# Designing a nanobody against a Bacillota glyoxalase-family protein

The surface this nanobody covers is made of β-strands and their adjoining loops, with aromatic side chains lying among polar and charged ones. It belongs to a glyoxalase/fosfomycin resistance/dioxygenase domain-containing protein from Bacillota. All structures and effects on binding described here come from computer prediction, not from laboratory measurement.

Target sequence: MKRSMMQMYVKNSAEAVELYQKAFNATIGNDWRNSDGSCAHVELNSYGQILAISESTDDIIIGNNMQFCFHFEENEAEKVNHAYEVLKDGAKIVGPIGECPFSKCMFALIDKFGVHWCIFN

Starting nanobody: QVQLVESGGGSVQAGGSLRLSCVASGDTDSIDIMGWFRQAPGKEREGVAALFTDFGRTYYADSVKGRFTVSLDNAKNTVYLQMNSLKPEDTALYYCAASRWGKGELDDVEFWRYWGQGTQVTVSA

Residues are numbered sequentially along each chain, without an antibody numbering scheme. Mutations are always in the binder, and each mutant is built from and compared with the running best, initially the starting nanobody.

## 1. F55I/Y59L

In the binder's CDR2, F55 rests against target H41, while Y59 lies on target A40 and hydrogen-bonds to its backbone. Can aliphatic side chains stand in for both rings?

Result: The pair is predicted to destabilize the complex greatly, and no reliable binding mode emerges. Leucine cannot make tyrosine's side-chain hydrogen bond, which may matter, but the two mutations cannot be judged separately.

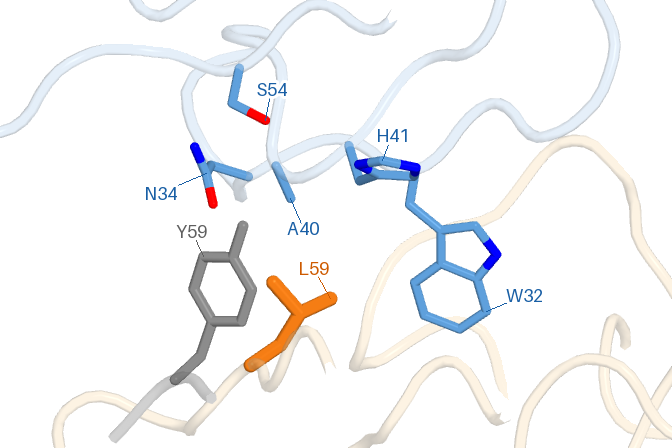
Y59L near target W32, A40 and H41, with the old side chain in gray, the new one in orange and target residues in blue. Dashes in these pictures mark polar contacts in a single prediction; the text counts only contacts that most of the models share.

## 2. F55Y

Binder F55 touches target H41. What happens if its ring gains a hydroxyl?

Result: Predicted stability is essentially unchanged, so the running best stays. Tyrosine keeps the H41 contact, reaches target M5 and Q7, and hydrogen-bonds to target Y9. The cost of taking the hydroxyl out of water may cancel these gains.

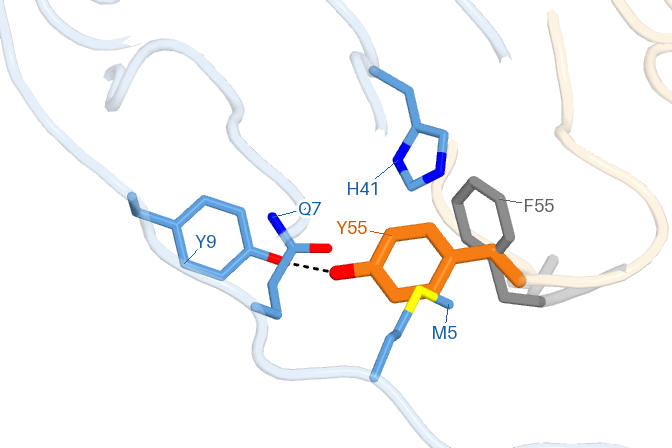
F55Y with target M5, Q7, Y9 and H41.

## 3. L106D

L106 in CDR3 nestles against target W32 and A40, and its backbone pairs with that of target R33. How does a carboxylate fare here?

Result: It is expected to hurt badly, leaving no trustworthy pose. Aspartate probably strips away hydrophobic packing while putting a charge against a largely nonpolar patch.

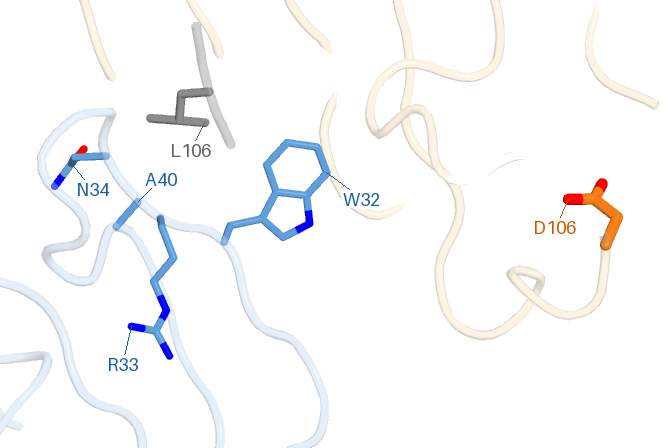
L106D overlaid on the earlier design's pose, with target W32, R33, N34 and A40.

## 4. F55V/W101R

Binder F55 contacts target H41, and W101 in CDR3 lies over target G29 and N30. What comes of trading these rings for a small branched side chain and a positive charge?

Result: This mutant is predicted to stabilize the complex and becomes the running best. V55 fits against target M5 and H41. R101 still touches target N30 and forms a salt bridge with target E43, although it also approaches positively charged target R3. The salt bridge is a plausible contributor, but neither mutation is tested alone.

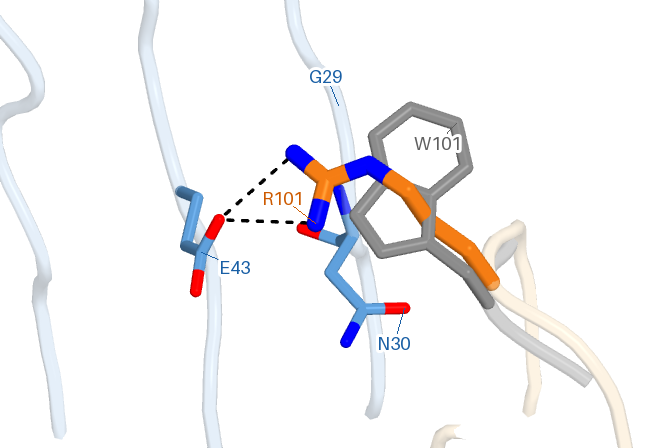
W101R with target G29, N30 and E43.

## 5. R101K/L106W

Binder R101 touches target N30 and pairs with E43, while binder L106 sits on target W32 and A40. How do a different cation and a larger hydrophobe compare?

Result: A large destabilization is predicted. K101 touches N30 but loses the salt bridge. W106 keeps the backbone bond to target R33 and adds a hydrogen bond to target N34, yet gives up the packing on W32 and A40.

Binder K103 gains a contact with target D31, but binder G102 and W112 lose theirs with W32, as does binder E105 with target S35. The loop appears to shift, and either mutation could be responsible.

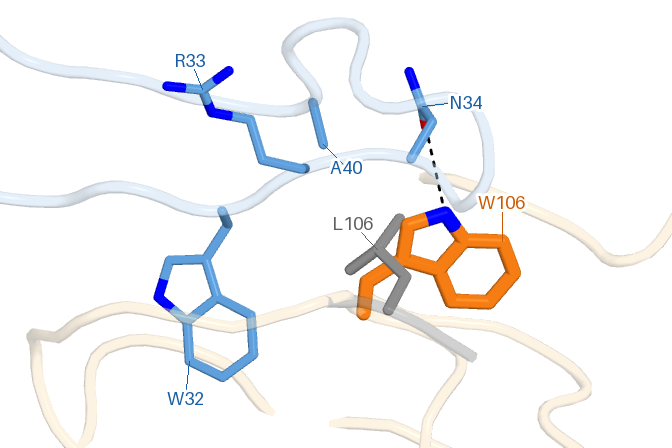
L106W with target W32, R33, N34 and A40.

## 6. G104F

G104 in CDR3 makes backbone-to-backbone hydrogen bonds with target D31 and R33. Is there room for a phenyl ring?

Result: The mutation is expected to hurt severely, and the binder can no longer be placed with confidence. Such close backbone pairing probably depends on glycine's small size or conformational freedom.

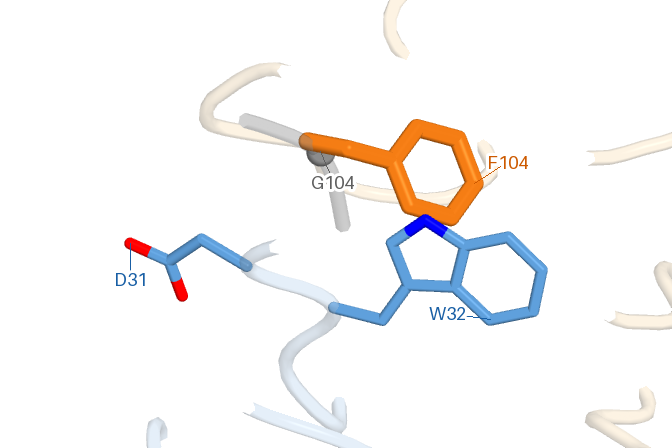
G104F with target D31 and W32.

## 7. F52Y/W112V

F52 in CDR2 meets target W32, A40 and H41, and W112 in CDR3 also leans on W32. What if the first gains a hydroxyl and the second shrinks to valine?

Result: Together they are predicted to destabilize the complex sharply, with no dependable pose. The hydroxyl may crowd a snug site, valine may leave a gap beside W32, or both.

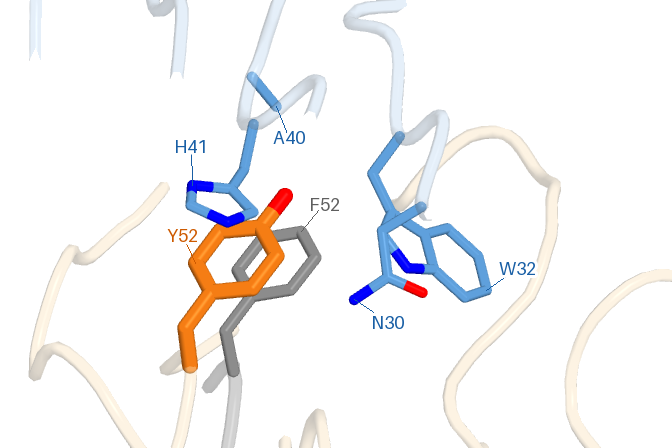
F52Y with target N30, W32, A40 and H41.

## 8. D54E

D54 in CDR2 forms a salt bridge with target R3. Does it matter if the same charge reaches one methylene farther?

Result: Glutamate is expected to help, and it joins the running best. E54 keeps the salt bridge and touches target M5, though it comes near negatively charged target E43. Binder R57 also exchanges a hydrogen bond to target Y9 for one to the backbone of target E55. The extra length may let these CDR2 residues settle more comfortably.

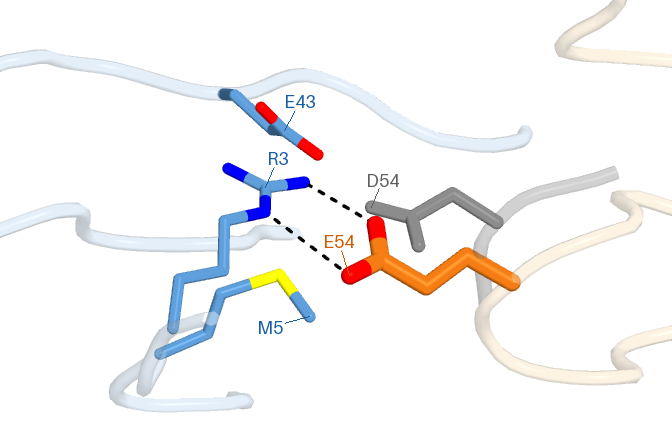
D54E with target R3, M5 and E43.

## 9. E105V

E105 in CDR3 now only grazes target W32 and R33. What does a small nonpolar residue do in its place?

Result: E105V is predicted to stabilize the complex and is carried forward. Valine brushes the same residues, plus target N34 and S35. These faint contacts do not explain the gain. Removing an unpaired charge or stiffening the loop might contribute.

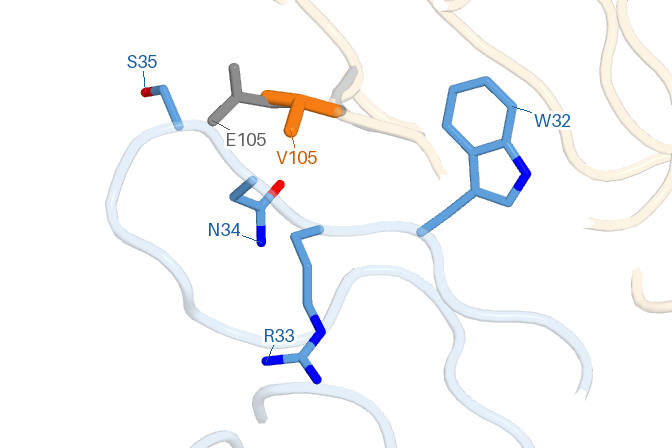
E105V with target W32, R33, N34 and S35.

## 10. I33E

I33 in the binder's CDR1 presses against target W32. Can glutamate take over?

Result: The change is expected to hurt a great deal, and no convincing pose is found. As with L106D, the likely cause is a charge replacing a hydrophobic neighbor of the tryptophan.

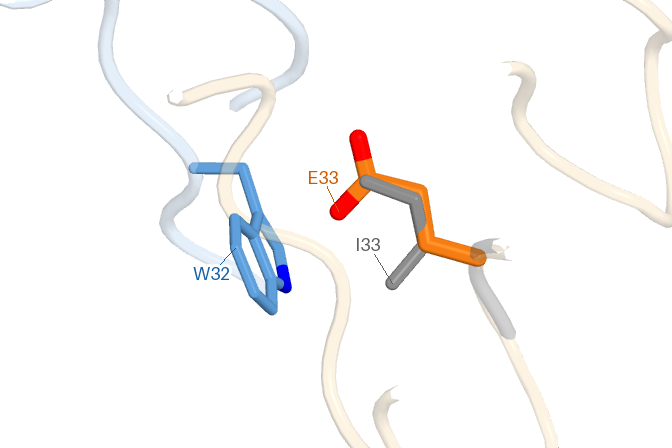
I33E overlaid on the earlier design's pose, with target W32.

## 11. D32I/F52W

D32 in the binder's CDR1 hydrogen-bonds to target N30, and binder F52 touches target W32, A40 and H41. What is the effect of more hydrophobic bulk at both positions?

Result: The complex is predicted to be strongly destabilized. I32 reaches target W32 but gives up the hydrogen bond, while W52 keeps the same partners. Binder V55 loses touch with H41, and binder F111 with W32. The larger ring may displace its neighbors, though the missing hydrogen bond could matter as much.

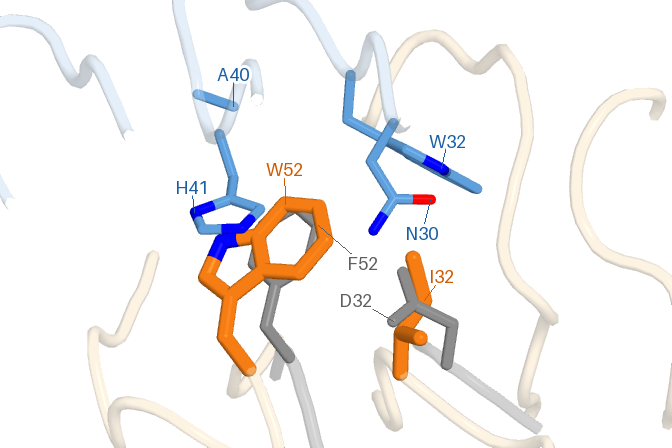
D32I/F52W with target N30, W32, A40 and H41.

## 12. R101Y/F111P

Binder R101 contacts target N30 and E43, close to target R3, and F111 in CDR3 rests on target W32. How do tyrosine and proline fare in their places?

Result: The pair is expected to hurt, so the running best stands. Y101 covers target G29 and N30 and hydrogen-bonds to the N30 backbone, and P111 still touches W32. Binder E54 and K103 pick up contacts with target M5 and D31, respectively. Losing the E43 salt bridge may outweigh these additions, but proline could also strain the loop.

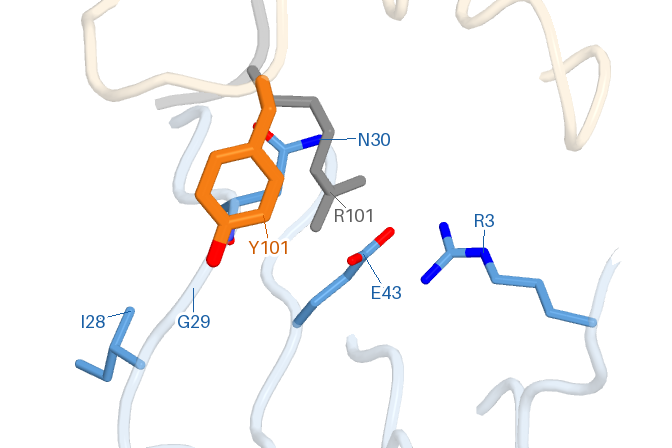
R101Y with target R3, G29, N30 and E43.

## 13. R57Y/G104P

R57 in CDR2 lies along target Y9 and S54 and hydrogen-bonds to the backbone of target E55. Binder G104 pairs with the backbone of target D31 and R33. What follows from putting a ring at each position?

Result: The prediction is a major destabilization, without a credible pose. Proline lacks the amide hydrogen used in backbone pairing, and G104F already suggests a need for glycine. The share due to R57Y is unknown.

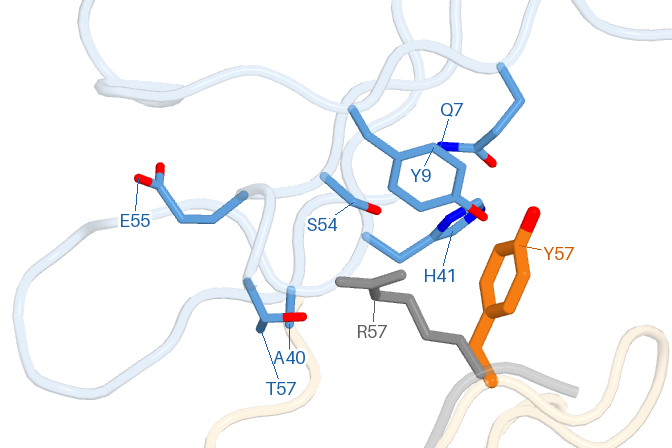
R57Y overlaid on the earlier design's pose, with target Y9, S54 and E55.

## 14. Y59W

Binder Y59 sits on target A40 and hydrogen-bonds to its backbone. Can a larger aromatic do the same job?

Result: Tryptophan is predicted to destabilize the complex. It loses both interactions with A40 and only skims target N34. Tyrosine's shape and hydroxyl seem well matched to this site, which also fits the outcome of F55I/Y59L.

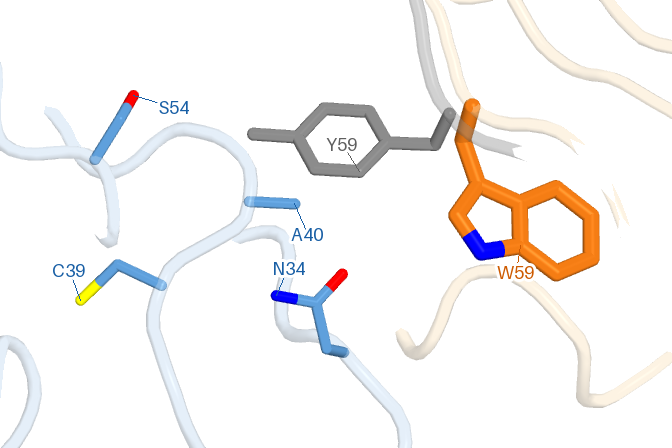
Y59W with target N34, C39, A40 and S54.

## 15. S99A/V105I

In CDR3, S99 touches target W32, and V105 lightly brushes target W32 through S35. What do removing a hydroxyl and adding a carbon achieve?

Result: The mutant is expected to make little difference and is not kept. A99 and I105 make the same contacts as their predecessors, suggesting that both sites accept conservative changes.

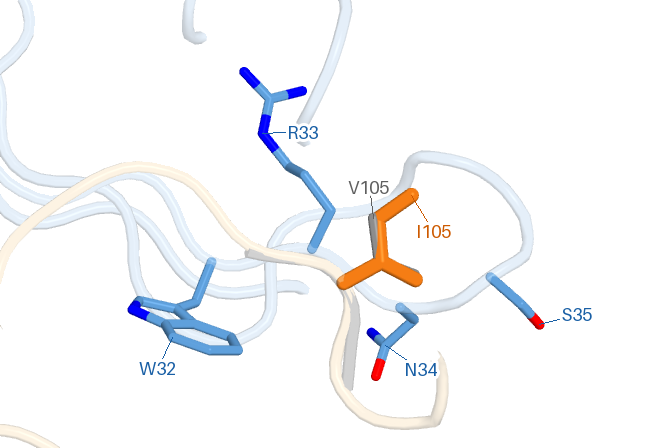
S99A/V105I shown at position 105, with target W32, R33, N34 and S35.

## The overall best design

The overall best carries D54E/F55V/W101R/E105V. It has a confidently modelled interface and is predicted to form a far more stable complex than the starting nanobody.

Final nanobody: QVQLVESGGGSVQAGGSLRLSCVASGDTDSIDIMGWFRQAPGKEREGVAALFTEVGRTYYADSVKGRFTVSLDNAKNTVYLQMNSLKPEDTALYYCAASRRGKGVLDDVEFWRYWGQGTQVTVSA

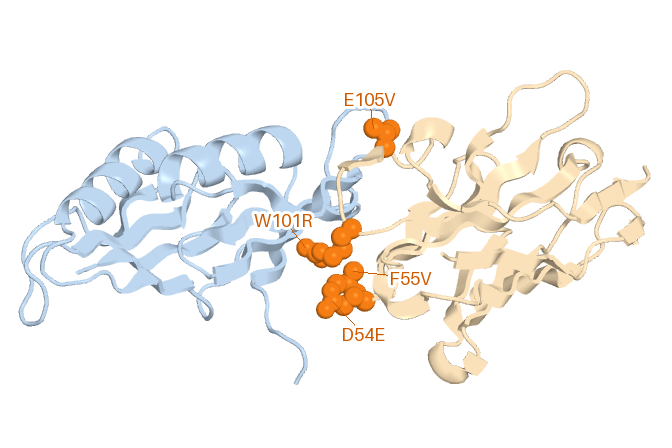
The whole final complex, with the target in pale blue, the binder in pale orange and side chains that differ from the start as orange spheres.

## What this target wants from a binder

The predictions favor a close-fitting, largely hydrophobic cradle around target W32, built from binder I33, F52, L106, F111 and W112, with a small residue at 99. Beside it, they favor glycine at binder 104, where CDR3 joins G102 and L106 in backbone pairing with target D31 and R33.

Around that core, the favored binder has Y59 bonding to target A40, E54 facing target R3 and R101 facing target E43, although arginine's benefit is never isolated. Binder D32 and R57 supply hydrogen bonds that seem worth keeping. Position 55 appears more permissive, and 105 suits a modest aliphatic side chain.

The predictions argue against acidic residues at binder 33 or 106, bulk at 104 and tryptophan at 59. Enlarging 52 or 106 also looks risky, though that evidence comes only from double mutants.